Mutating a nanobody against a bacterial lipoyl-binding domain

The target is a bacterial lipoyl-binding domain-containing protein, possibly one domain of it: MFVDVTVPQFAEGATRIKLNRWLCAVGDQVAEAQEIAEATTDKIAVSIEAPAAGRLAEILIEPGEAVSVGQAIGRIETT

The starting binder is this nanobody, numbered sequentially along its chain: QVQLQESGGGLVQAGGSLRLSCAASGSRGVFAFMGWYRQAPGKQRELVAHSDFFGDPDYADSVKGRFTISRDNAKNTVYLQMNSLKPEDTAVYYCNAEKIRGLDRTDEYWGQGTQVTVSS

Modelled complex:
């Protein structure tokens, strides 16, 4: 079973979100709420959390690429 | 669990310098803000310096021109270079860091503090 890692809304009116880096690699085990990616806006840097415990199965967005609120950037394989 | 550990405090003569460091452990994530507060006995804790992720500083008026904040995002570490120290700078200096995880989801962390004593 797979769960998408999505970009949350970090602040009202935040725009120009870019993925800065991944804190995990494909194959790593992650816990629910674990910080697994870092994003920046034109105002702040923020962390993106794993939505569930499991294994990071896919990375869909590479560092430096623009992303939008709600966009899937990776997938976690749960049990 | 996030832990902030200060170092670099101590006793110094007036006019001297100290460099404080604060390293964050227990988290690989990003801190949107890192900074320093201080509290002298019998006084309220006050902001000394604050840095956003991009290195943009904000200083208390009492330290402008004497103190410089910087951070190393790769090490989750913030520094405070304190020059031209005065007896009035004597206080416990606390590291502070903030994470932003979403709308109205801000987590704040504090170190245990490091004593800075400036003698004449």
């Amino acid at each position: 079973m797979f769960v998408d890692v999505t970009v949350p809304q970090f602040a009202e009116g935040a725009t120009r979100i870019k993925l800065n880096r991944w804190l995990c690699a494909v194959g790593d085990q992650v816990a629910e709420a674990q910080e697994i990616a870092e994003a920046t806006t034109d105002k702040i840097a923020v962390s993106i959390e794993a939505p569930a415990a499991g294994r990071l199965a896919e990375i869909l967005i590479e560092p430096g690429e623009a992303v939008s609120v709600g966009q899937a950037i990776g997938r976690i394989e749960t049990t | 669990q996030v832990q902030l550990q200060e170092s670099g405090g101590g006793l110094v003569q007036a006019g001297g310098s100290l460099r404080l460091s604060c390293a964050a452990s227990g988290s690989r994530g990003v801190f949107a803000f890192m900074g320093w507060y201080r509290q002298a006995p019998g006084k309220q804790r006050e902001l000394v310096a604050h840095s956003d992720f991009f290195g943009d500083p904000d200083y208390a008026d009492s330290v402008k021109g004497r103190f410089t904040i910087s951070r190393d995002n790769a090490k989750n570490t913030v520094y405070l270079q304190m020059n031209s120290l005065k007896p009035e700078d004597t206080a416990v200096y606390y590291c502070n860091a903030e994470k932003i995880r979403g709308l109205d989801r801000t987590d704040e962390y504090w170190g245990q503090g490091t004593q800075v004593t400036v003698s004449s």

All structures and binding effects here are model predictions, so experiments might show something different.

Step 1. Does mutating the binder from F to I at position 53 and L to F at position 103 raise, lower or preserve binding? Result: It lowers predicted binding. CDR2 loses an aromatic ring and CDR3 gains one. Neither the mutant nor the starting design, our template, has a reliable pose, so contacts cannot explain the drop.

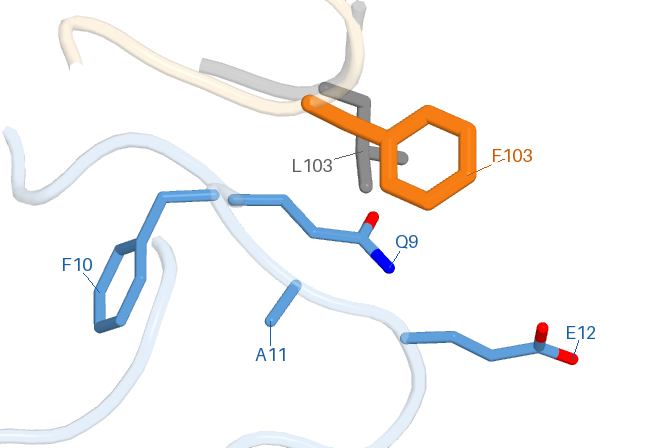
L to F at position 103 near target Q9, F10, A11 and E12, with the old side chain gray, the new one orange and target residues blue. These views use one predicted model apiece and draw its polar contacts as dashes; only those that persist from model to model count as bonds in the text.

Step 2. How do S to Y at position 27 and G to A at position 29 look for binding? Result: Poor; modelled binding deteriorates. Both mutations add bulk to the binder's CDR1, but the pose remains uncertain and their effects cannot be separated. The template stays.

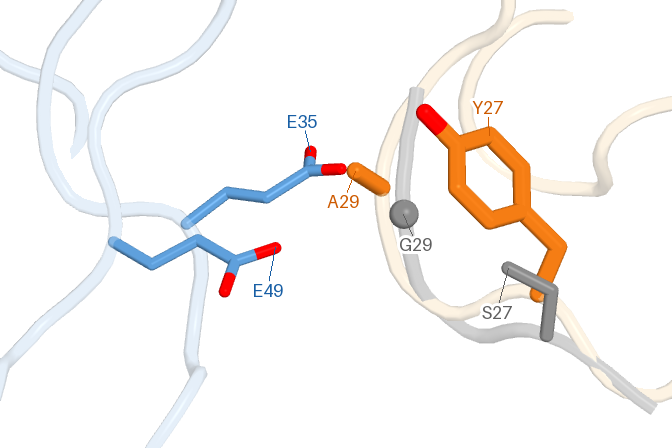
S to Y at position 27 and G to A at position 29 near target E35 and E49, with the old binder laid onto the new pose.

Step 3. Real talk, is F to L at position 33 bad news for binding? Result: No, the prediction is about neutral. This CDR1 side chain loses its ring but stays hydrophobic. Neither version docks convincingly, and the template keeps F33.

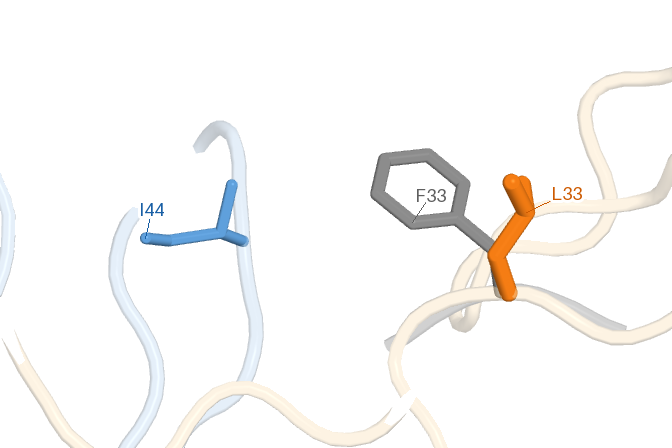
F to L at position 33 near target I44.

Step 4. Does G to R at position 29 raise, lower or preserve binding? Result: It lowers computed binding. A long, charged side chain replaces the flexible glycine in CDR1. With no trustworthy pose, the cause is unclear, and the template keeps G29.

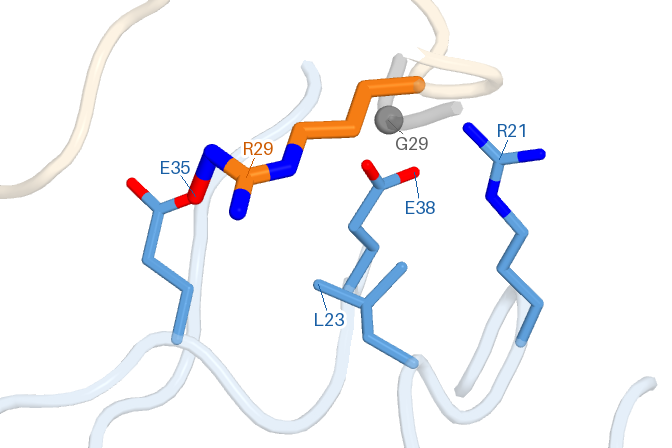
G to R at position 29 near target R21, L23, E35 and E38, with the old binder laid onto the new pose.

Step 5. How does R to G at position 101 look for binding? Result: Poor; binding is expected to weaken. CDR3 gives up a large, positive side chain, though the docking is too uncertain to say what it touched. The template is unchanged.

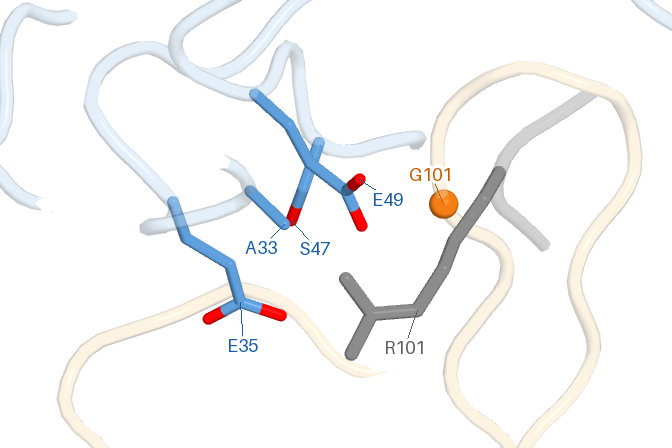
R to G at position 101 near target A33, E35, S47 and E49.

Step 6. Are F to M at position 53 and G to H at position 102 bad news for binding? Result: Yes, predicted binding suffers. A ring leaves CDR2 and another enters CDR3. There are no dependable contacts to compare, and neither mutation is kept.

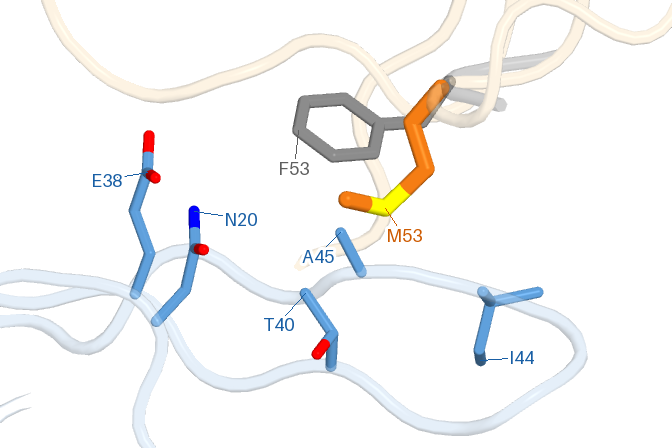
F to M at position 53 near target N20, E38, T40, I44 and A45.

Step 7. Does S to F at position 27 raise, lower or preserve binding? Result: It lowers modelled binding. The pose is still unresolved, but this time an aromatic ring at this CDR1 position is the only change, which suggests that it is unwelcome even alone. The template keeps S27.

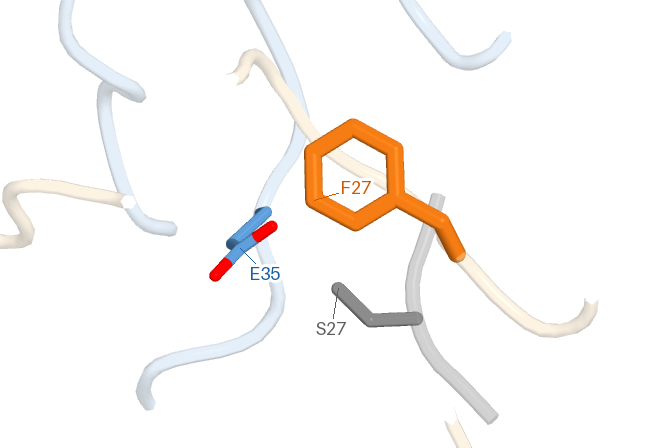
S to F at position 27 near target E35.

Step 8. How do A to S at position 32 and F to W at position 54 look for binding? Result: Promising: predicted binding improves. A credible pose now appears. Binder S32, in CDR1, hydrogen bonds to the backbone of target A45, while binder W54, in CDR2, rests against target T40 and hydrogen bonds to the backbone of T41. Each new side chain has a donor that the old one lacked, which may help fix the orientation, though neither can be credited alone. Both enter the template.

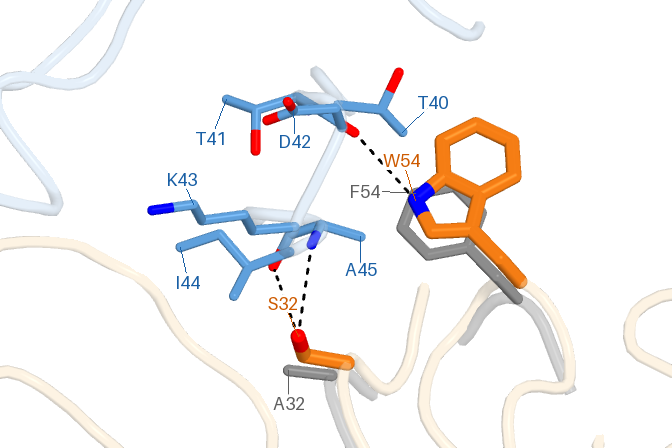
A to S at position 32 and F to W at position 54 near target T40, T41, D42, K43, I44 and A45.

Step 9. Real talk, is R to V at position 101 bad news for binding? Result: Yes, computed binding suffers. Binder R101 forms salt bridges with target E35 and E49, and with valine the pose becomes unreliable. Like glycine earlier, valine is probably too short to reach these residues. The template keeps R101.

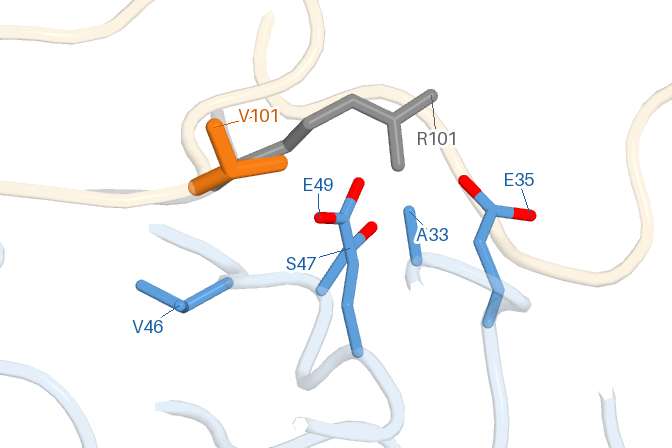
R to V at position 101 near target A33, E35, V46, S47 and E49.

Step 10. Does F to N at position 53 raise, lower or preserve binding? Result: It sharply lowers predicted binding. Binder F53 lies against target T40 and A45, whereas the mutant has no settled pose. A small polar amide presumably cannot replace the ring on their methyl groups, so F53 stays.

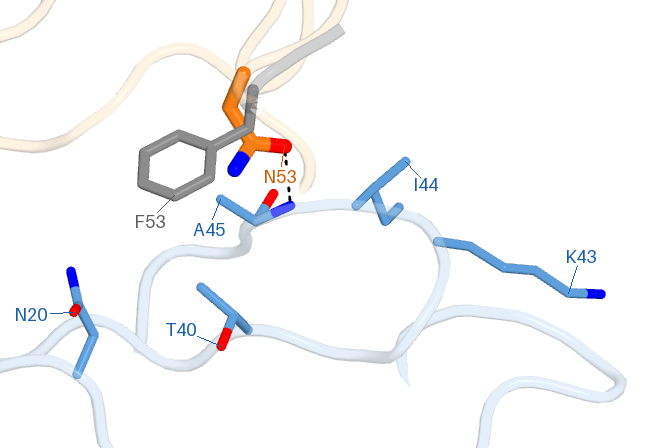
F to N at position 53 near target N20, T40, K43, I44 and A45.

Step 11. How does I to D at position 100 look for binding? Result: Very poor; modelled binding deteriorates steeply. Binder I100, in CDR3, packs against target I44 and shares a backbone hydrogen bond with target S47. Aspartate leaves the docking uncertain, plausibly because it puts a charge against a hydrophobic side chain. The template keeps I100.

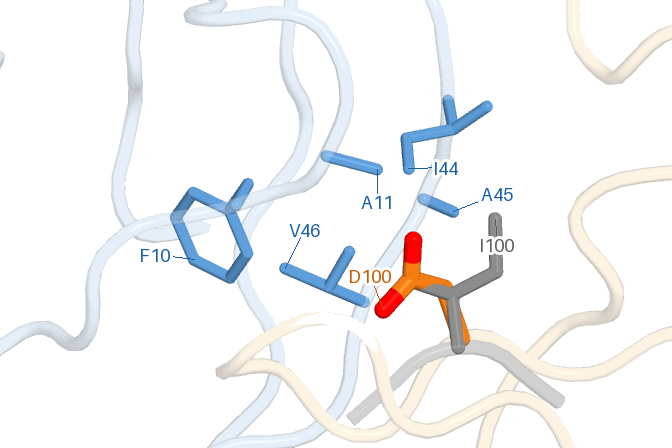
I to D at position 100 near target F10, A11, I44, A45 and V46.

Step 12. Are G to L at position 102 and R to N at position 105 bad news for binding? Result: Yes, expected binding suffers badly. In the template's CDR3, G102 just grazes target Q9, F10 and V46, and R105 forms a salt bridge with target E49. The mutant has no dependable pose and is dropped. Crowding, the lost charge or both could be responsible.

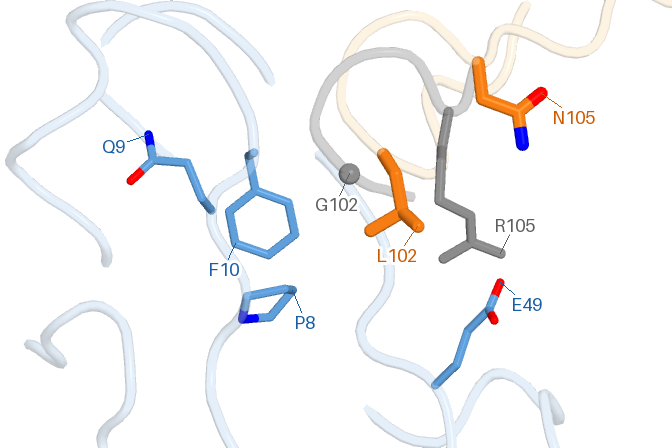
G to L at position 102 and R to N at position 105 near target P8, Q9, F10 and E49.

Step 13. Does R to W at position 101 raise, lower or preserve binding? Result: It raises predicted binding. The salt bridges to target E35 and E49 give way to tryptophan lying across E35, S47 and E49. Since glycine and valine both fare worse than arginine, reach and surface area seem to matter more here than charge. W101 joins the template.

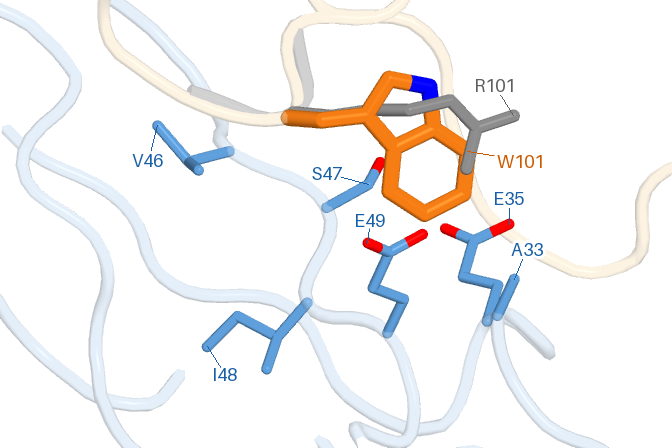
R to W at position 101 near target A33, E35, V46, S47, I48 and E49.

Step 14. How do F to L at position 53 and K to R at position 99 look for binding? Result: Very poor; computed binding falls a long way. Binder F53 covers target T40 and A45, while binder K99, in CDR3, lies against target E35 and S47 and forms a salt bridge with E35. Both mutations are conservative, yet the pose becomes doubtful. Shape may matter at either site, and the template keeps both residues.

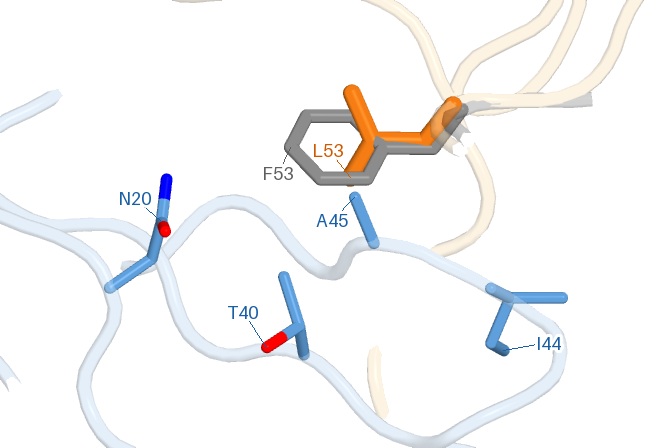
F to L at position 53 near target N20, T40, I44 and A45, with the variant laid onto the earlier design's pose.

Step 15. Real talk, is S to H at position 27 bad news for binding? Result: Yes, predicted binding suffers. Binder S27 only brushes target E35, and histidine makes no lasting contact. Elsewhere, binder W54 loses its packing against target T40. As with the earlier rings here, the bulk may unsettle CDR1, so S27 stays.

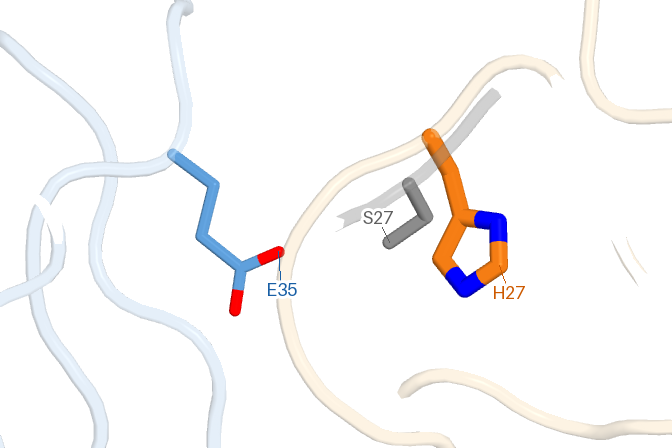
S to H at position 27 near target E35.

Step 16. Does G to I at position 29 raise, lower or preserve binding? Result: It greatly lowers modelled binding. Binder G29 makes glancing contact with target R21, L23, E35 and E38, and isoleucine leaves no convincing pose. Together with the arginine result, this suggests little room for a side chain, or a need for glycine's flexibility. The template is unchanged.

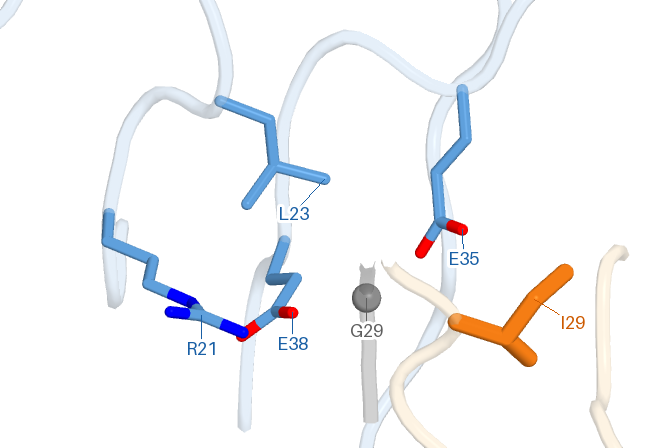
G to I at position 29 near target R21, L23, E35 and E38, with the variant laid onto the earlier design's pose.

Step 17. How do I to P at position 100 and G to I at position 102 look for binding? Result: Very poor; predicted binding drops heavily. Binder I100 packs against target I44 and pairs its backbone with S47, while binder G102 lightly touches target Q9 and F10. Proline has no backbone NH and isoleucine adds bulk, so either could account for the now uncertain pose. Neither is kept.

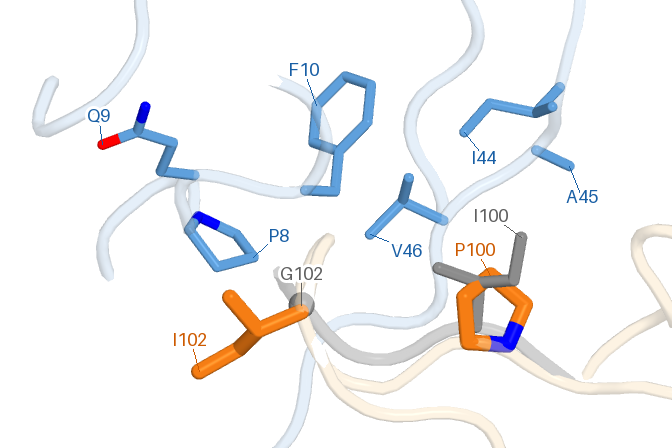
I to P at position 100 and G to I at position 102 near target P8, Q9, F10, I44, A45 and V46, with the variant laid onto the earlier design's pose.

Step 18. Is V to S at position 30 bad news for binding? Result: No, very good news: predicted binding rises strongly. Binder V30, in CDR1, hydrogen bonds to target E38 only through its backbone. Serine keeps that bond and adds hydrogen bonds to target R21 and E38, so a hydroxyl apparently suits this charged patch better than methyl groups do. CDR2 also gains contacts: binder D52 packs against target K43, and binder F53 pairs its backbone with K43 and touches I44. S30 joins the template.

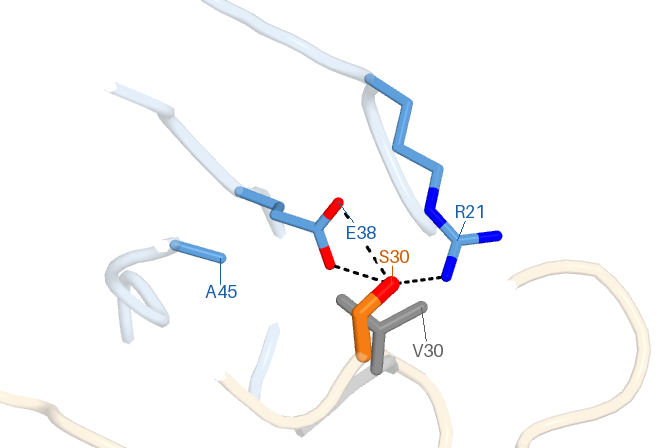
V to S at position 30 near target R21, E38 and A45.

The best design overall carries V to S at position 30, A to S at position 32, F to W at position 54 and R to W at position 101. It has a confidently modelled interface and far better predicted binding than the start: QVQLQESGGGLVQAGGSLRLSCAASGSRGSFSFMGWYRQAPGKQRELVAHSDFWGDPDYADSVKGRFTISRDNAKNTVYLQMNSLKPEDTAVYYCNAEKIWGLDRTDEYWGQGTQVTVSS

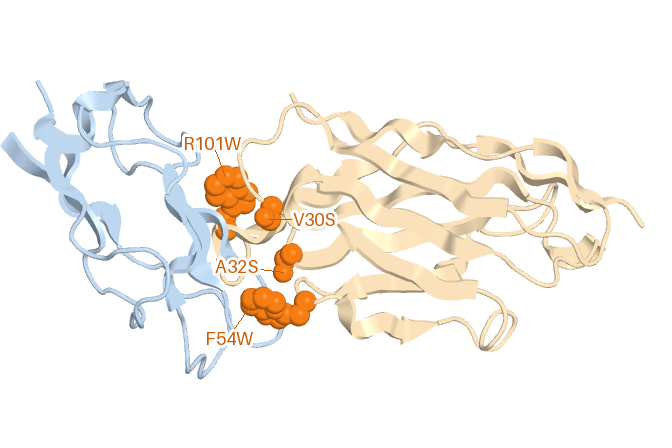
The final complex, with the target pale blue, the binder pale orange and the side chains that differ from the start as orange spheres.

So what does this target want from a binder? In CDR1, the predictions favor small residues that hydrogen bond: S30 for target R21 and E38, S32 for the backbone of target A45, and G29, whose backbone bonds to target E35. Alongside them, binder R28 bonds to the backbone of target L23 and E35, and binder F33 rests on target I44.

In CDR2, they favor aromatic rings over target residues 40 to 45, with F53 against T40, I44 and A45, and W54 against T40, D42 and K43 while bonding to the backbone of T41.

In CDR3, they favor hydrophobic I100 on target I44 and broad W101 across target E35, S47 and E49. Positive K99 and R105 pair with target E35 and E49 respectively, and L103 lies along target Q9, F10 and A11, although none of these three is mutated alone.

The predictions argue against rings at binder position 27, bulk at 29, a small polar residue at 53, a negative charge at 100 and short side chains at 101. Every mutant that replaces G102 also fares worse, but each carries a second mutation, so that warning is less certain.